Nanobody variants against the S4 domain-containing protein YaaA

The site on YaaA, an S4 domain-containing protein from Bacillaceae, posed a mixed chemical problem. Aliphatic and aromatic side chains lay beside acidic residues and exposed backbone, so a binder had to cover a greasy surface without stripping water from polar groups and leaving them unpaired.

The target sequence was: MEEKIEISTDYIPLGQFLKLANILESGGMIKVFLQENGVYVNDELETRRGKKLYPGDTVYVEDVGTFVVTKSAE

The starting nanobody was: EVQLLESGGGLVQPGGSLRLSCAASGFILLFYSMSWVRQAPGKGPEWVSGIVNVRGNTYYADSVKGRFTISRDNSKNTLYLQMNSLRAEDTAVYYCARHATRREGPGGGFAYRGQGTLVTVSS

All structures and binding outcomes here were computed, not measured. Residues are numbered sequentially along each chain, without an antibody numbering scheme. Each trial was compared with the parent, meaning the best design up to that point.

The first trial made F31→V in CDR1. The binder's phenylalanine lay against target L24, M29, V32 and F33, and its backbone hydrogen-bonded to target N37. Predicted engagement of the target waned. The variant could not be placed reliably, but valine was probably too short to cover that hydrophobic patch.

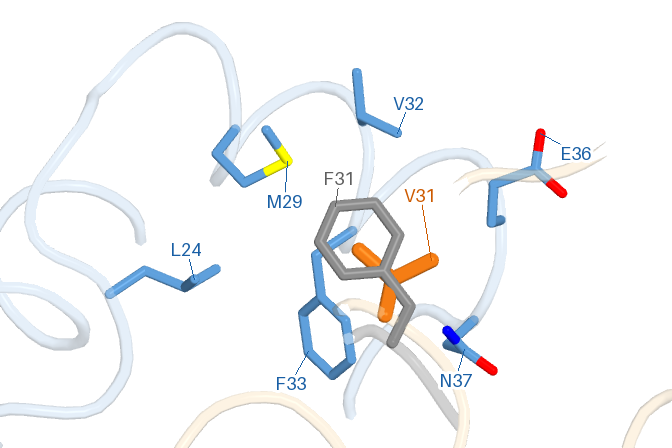
F31→V near target L24, M29, V32 and F33, with the old side chain gray, the new one orange and the target's residues blue. In every panel, a dashed line is a polar contact in that particular model; the description keeps to bonds found in a majority of the models.

In CDR2, N53→A replaced an asparagine that hydrogen-bonded to the backbone of target E62. Set against the parent, the variant was predicted to bind far more weakly. No dependable model of the complex emerged, though the loss of the amide suggested that its hydrogen bond had helped to locate the loop.

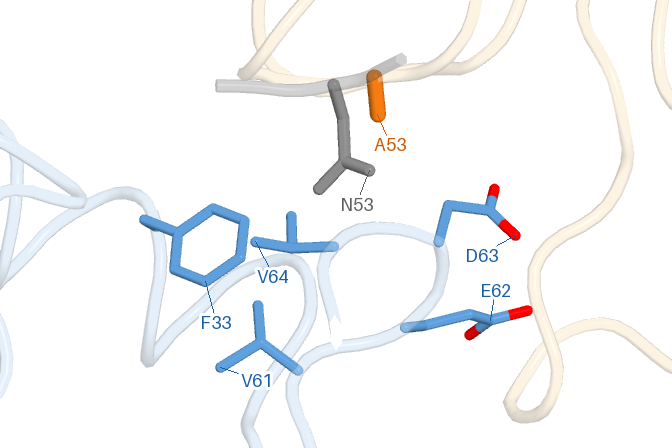
N53→A beside target F33, E62, D63 and V64.

F31→L put leucine in place of the ring that rested on target L24, M29, V32 and F33. The computed affinity trailed the parent's by a wide margin, and the binding geometry was uncertain. Hydrophobicity alone was apparently insufficient, perhaps because a branched chain cannot present the flat face of a ring.

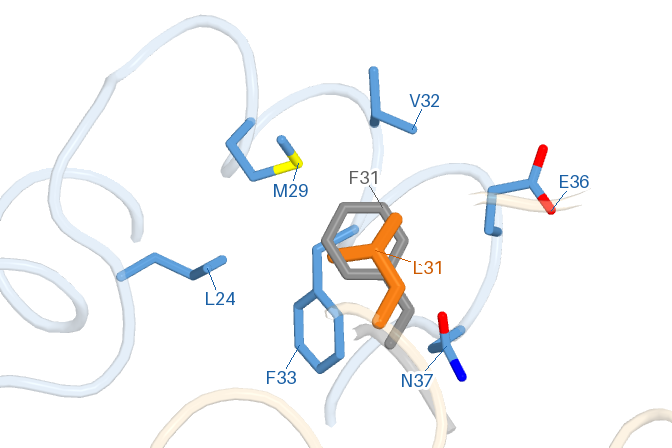
F31→L among target L24, M29, V32 and F33.

V52→N exchanged a CDR2 valine, which touched target D63 and V64, for an amide. Binding was predicted to persist about unchanged, so the parent was kept. The asparagine hydrogen-bonded to the backbone of D63, while binder R55, R102 and R103 lost their packing with target I23, Y60 and N37, respectively. The gain and the losses may have cancelled.

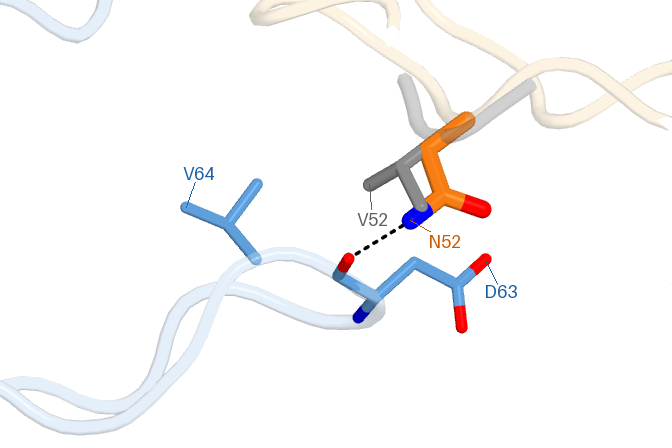
V52→N next to target D63 and V64.

F31→Y added a hydroxyl to the ring lying on target L24, M29, V32 and F33. In the calculation this appeared to impair binding severely. There was no trustworthy placement to inspect, but a hydroxyl is costly to dehydrate and may have fitted poorly on so nonpolar a surface.

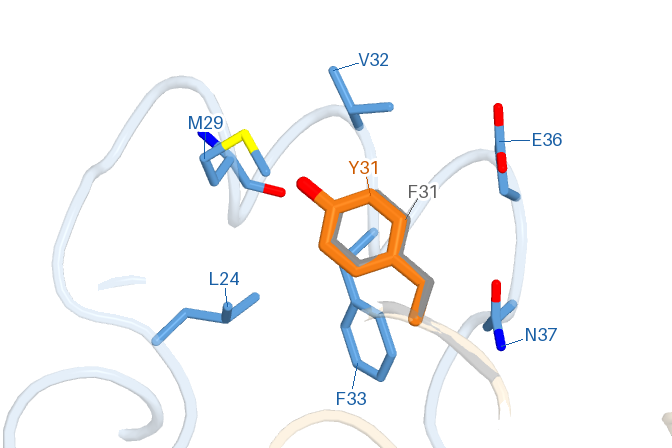
F31→Y laid onto the parent's pose, with target L24, M29, V32 and F33.

V54→L lengthened a CDR2 side chain that nestled against target I23, L24 and F33. Bearing this mutation, the binder was predicted to hold the target more strongly, and it became the parent. Leucine kept those partners and also reached target V64, although binder R55 slipped off target I23. The extra carbon probably filled the hydrophobic space more completely.

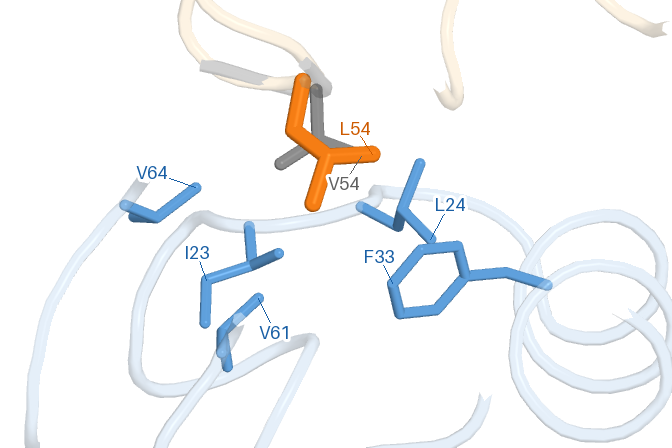
V54→L among target I23, L24, F33 and V64.

R103→E reversed a charge in CDR3, where the arginine hydrogen-bonded to the backbone of target E36 and leaned on target L45. Modelled engagement fell sharply. The glutamate instead hydrogen-bonded to target Y40, and the bonds from binder F31 to target N37 and from binder Y32 to target E36 disappeared. A carboxylate cannot donate to a backbone carbonyl, and the acidic surroundings probably repelled it.

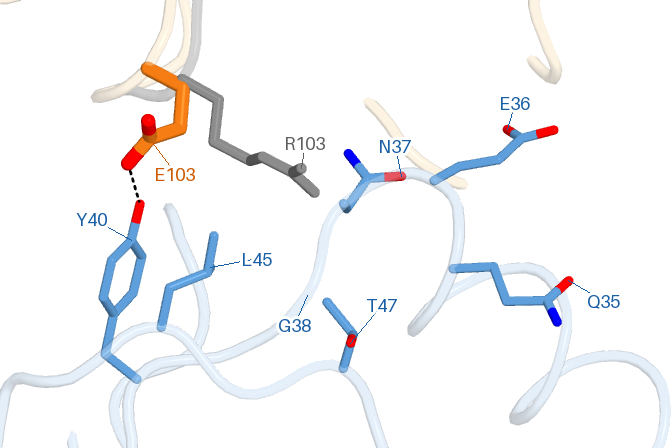
R103→E near target E36, N37, Y40 and L45.

Further along CDR3, P106→N replaced a proline that had no persistent contact with the target. Compared with the parent, the variant was predicted to bind more tightly, and the mutation was carried forward with L54. The asparagine also found no lasting partner, and binder Y32 lost its hydrogen bond to target E36, so the contacts did not explain the gain. Removing proline's backbone constraint may have let the loop settle better.

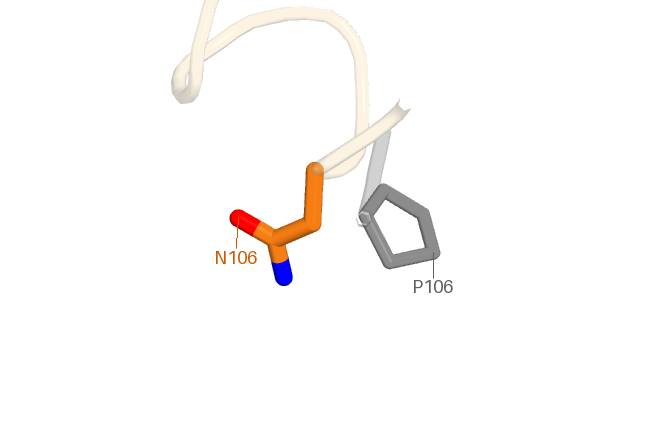
P106→N, with no target residue near enough to be drawn.

Y32→S removed a CDR1 ring that now only grazed target E36 and N37. The predicted affinity fell far short of the parent's. Serine made no sustained contact with the target. Such a light touch hardly accounted for the penalty, so the tyrosine may have served mainly to brace the binder's own loops.

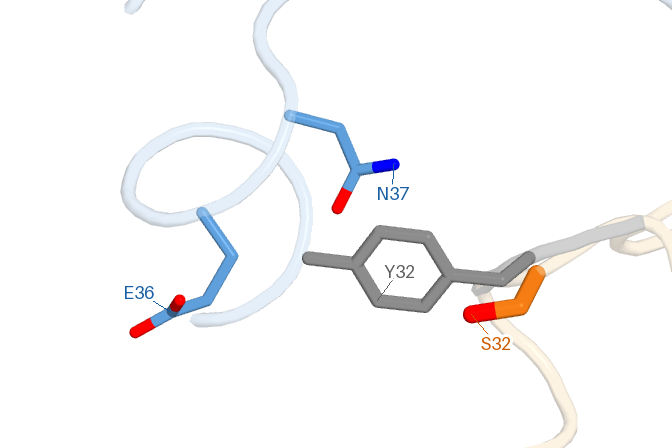
Y32→S beside target E36 and N37.

N53→I put a hydrocarbon in place of the amide bonded to the backbone of target E62. With this mutation, binding was expected to weaken greatly. Isoleucine lay against target F33 and V64, but the hydrogen bond was gone and binder R55 lost contact with V64. As with alanine, the missing polar anchor was the likely cause.

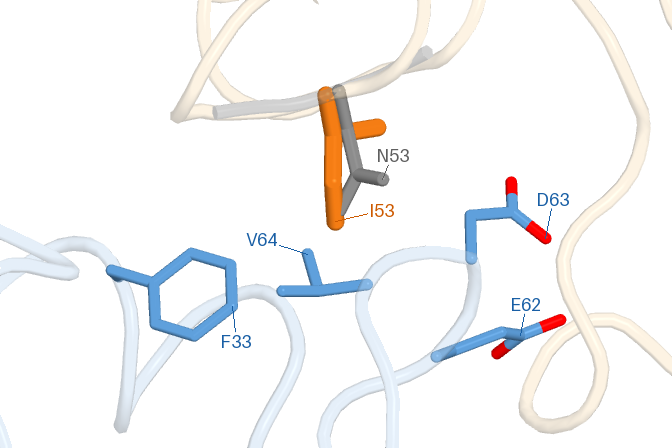
N53→I near target F33, E62, D63 and V64.

T101→H enlarged a CDR3 residue that just brushed target E62. This appeared to damage the modelled binding badly. Histidine hydrogen-bonded to target N37 and pressed against E62, and binder R103 gained contact with N37, while binder R55 came away from target V64. The new contacts may have come at the price of crowding the neighbouring loops.

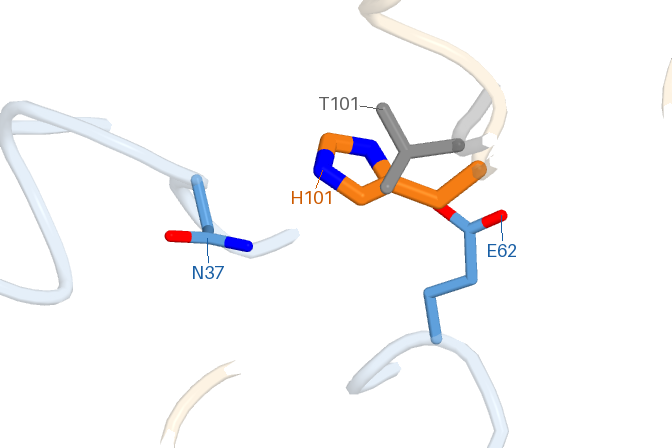
T101→H beside target N37 and E62.

R55→Q altered a CDR2 arginine that formed a salt bridge with target E3, hydrogen-bonded to the backbone of target A21 and lay along target I23, V64 and F67. With glutamine there, the binder was predicted to bind less strongly. The new side chain merely skimmed target N22, I23 and V64, and binder L54 lost I23. Binder R102 and R103 gained hydrogen bonds to target D43 and Y40, respectively, but these apparently could not replace arginine's charge and reach.

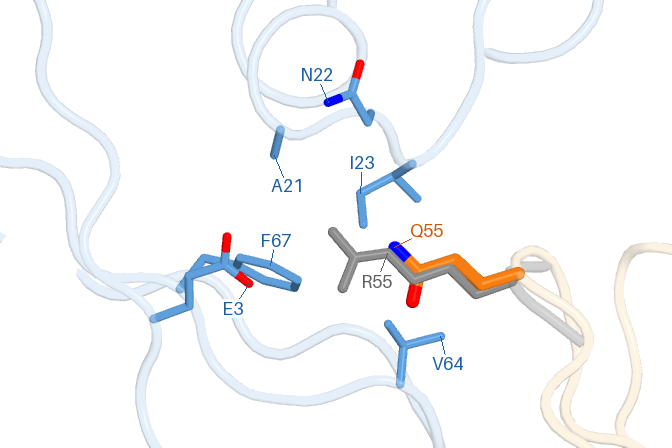
R55→Q among target E3, A21, I23, V64 and F67.

T101→S took the methyl group from the threonine at the edge of target E62. Computed engagement of the target declined. Serine made only glancing contact with target N37 and E62, and binder R55 again left target V64. Since a smaller residue also carried a cost, threonine's branched shape may have helped to set the loop.

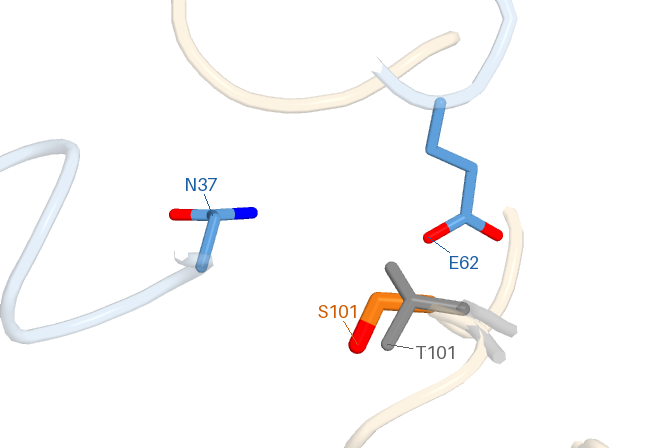
T101→S near target N37 and E62.

R55→Y substituted a ring for the arginine that bonded to target E3 and A21 and ran across I23, V64 and F67. Relative to the parent, the variant was predicted to bind more weakly. Tyrosine preserved the hydrophobic contacts but made neither the salt bridge nor the backbone hydrogen bond, which suggested that the guanidinium group mattered in its own right.

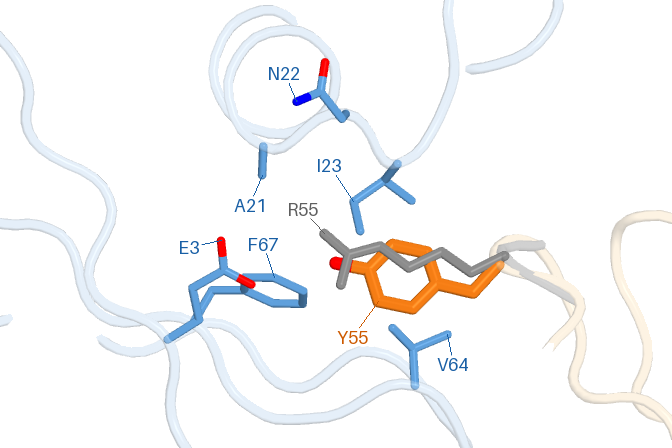
R55→Y with target E3, A21, I23, V64 and F67.

In CDR1, S33→N replaced a serine that hydrogen-bonded to target D63. The expected affinity lay far below the parent's. Asparagine still bonded to D63, and binder Y32 regained its bond to target E36, so the contacts offered no explanation. The larger side chain may have kept its bond only under strain.

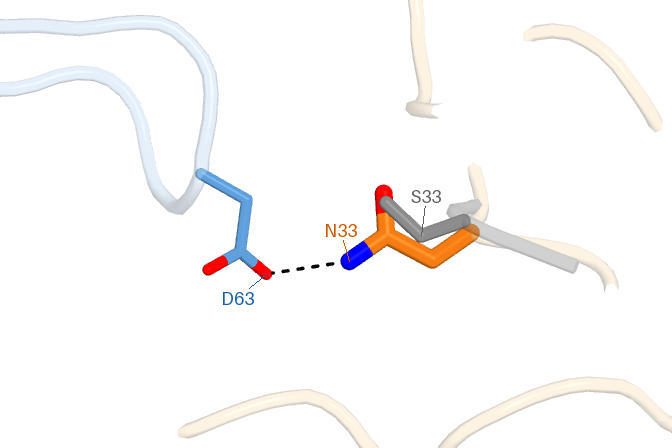
S33→N next to target D63.

T101→N placed an amide where threonine lightly met target E62. Once it was applied, the hold on the target was predicted to weaken. Asparagine scarcely reached target N37 and E62, binder R103 gained packing with N37, and binder R55 lost target V64. This again suggested that threonine's shape supported the seating of the other loops.

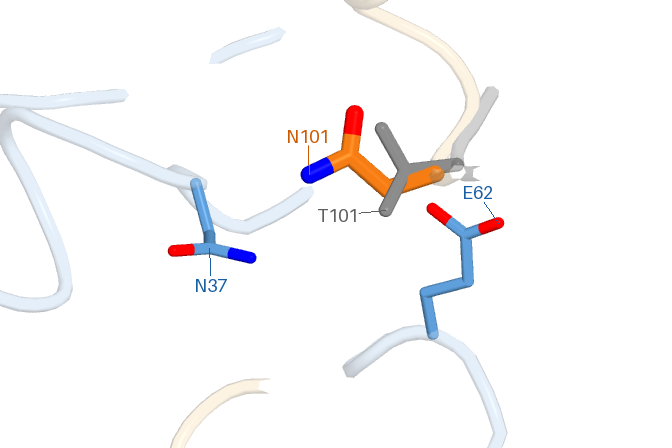
T101→N alongside target N37 and E62.

V52→N was then made in the parent carrying L54 and N106, where the valine rested on target D63 alone. Here it appeared to improve the predicted binding, and the variant became the parent. Asparagine kept that packing and added a hydrogen bond to the backbone of D63, with nothing lost elsewhere. The absence of offsetting losses may explain why a previously neutral mutation now helped.

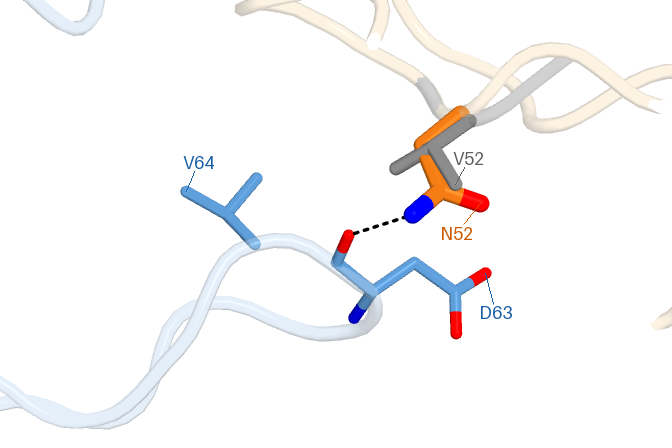
V52→N beside target D63 and V64.

F31→Y was applied to this new parent, whose phenylalanine touched target M29, V32 and F33 and bonded through its backbone to target N37. Carrying tyrosine, the binder was predicted to bind far less strongly. The contacts alone did not show why, since all of these survived and a hydrogen bond to the backbone of M29 was added. That bond may not have repaid the cost of burying the hydroxyl.

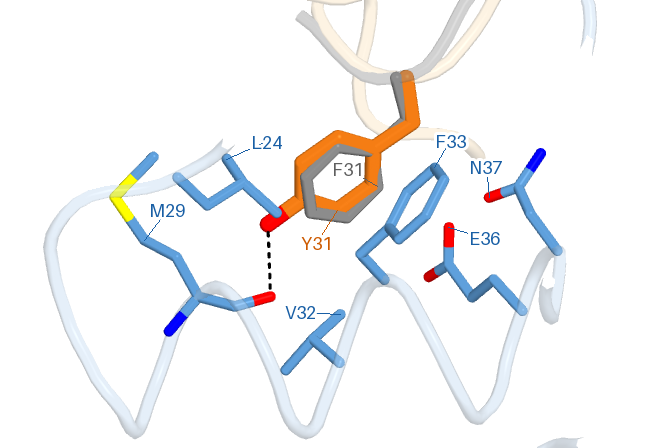
F31→Y among target M29, V32, F33 and N37.

T101→K introduced a long, positive side chain where threonine grazed target N37 and E62. Predicted engagement dropped steeply. Lysine hydrogen-bonded to N37 and lay against E62 without forming a salt bridge, while binder F31 lost its backbone bond to N37. Like histidine, it was probably too bulky for the position.

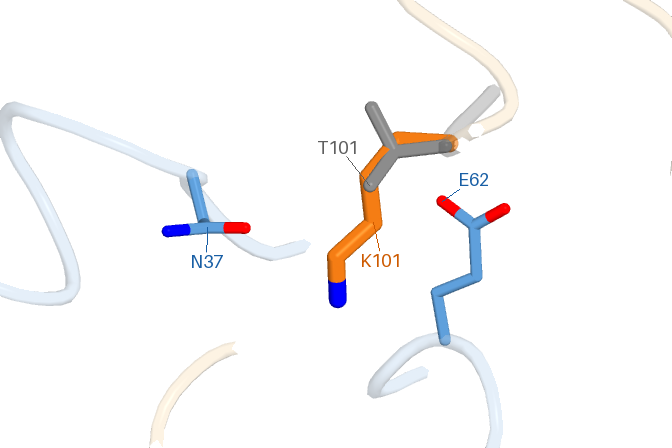
T101→K near target N37 and E62.

The best design overall combined V52→N, V54→L and P106→N. It ranked far above the start in predicted binding, and its interface was modelled with moderate confidence.

Its sequence was: EVQLLESGGGLVQPGGSLRLSCAASGFILLFYSMSWVRQAPGKGPEWVSGINNLRGNTYYADSVKGRFTISRDNSKNTLYLQMNSLRAEDTAVYYCARHATRREGNGGGFAYRGQGTLVTVSS

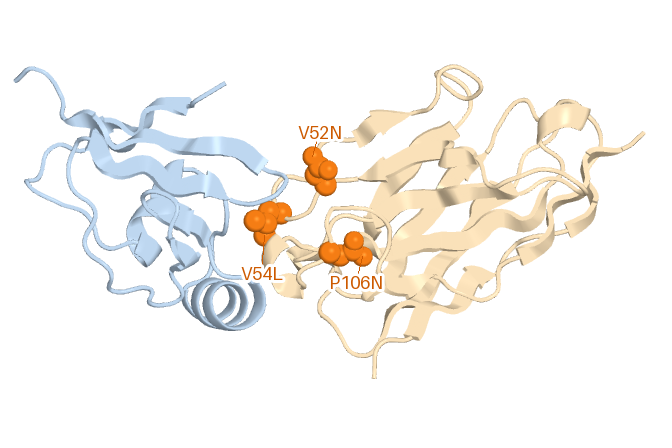
The whole final complex, with the target pale blue, the binder pale orange and the side chains that differ from the start as orange spheres.

The predictions favored a binder that met the target's hydrophobic surface with closely fitted side chains: phenylalanine at 31 against target M29, V32 and F33, and leucine at 54 against target I23, L24, F33 and V64. On the target's acidic E62–D63 loop they favored compact hydrogen-bonding residues, namely binder S33, N53 and, alongside the other retained mutations, N52. Arginine was preferred at 55, where it paired with target E3, and at 103, where it bonded to the backbone of target Q35 and E36. Binder R102 contacted target Y40 and E62 but was never varied.

Among binder positions with little or no target contact, the predictions favored tyrosine at 32, threonine at 101 and asparagine over proline at 106. They disfavored an aliphatic residue or an added hydroxyl at 31, asparagine at 33, a nonpolar residue at 53, loss of the charge at 55, an acid at 103 and extra bulk at 101, even when the replacement made a new hydrogen bond.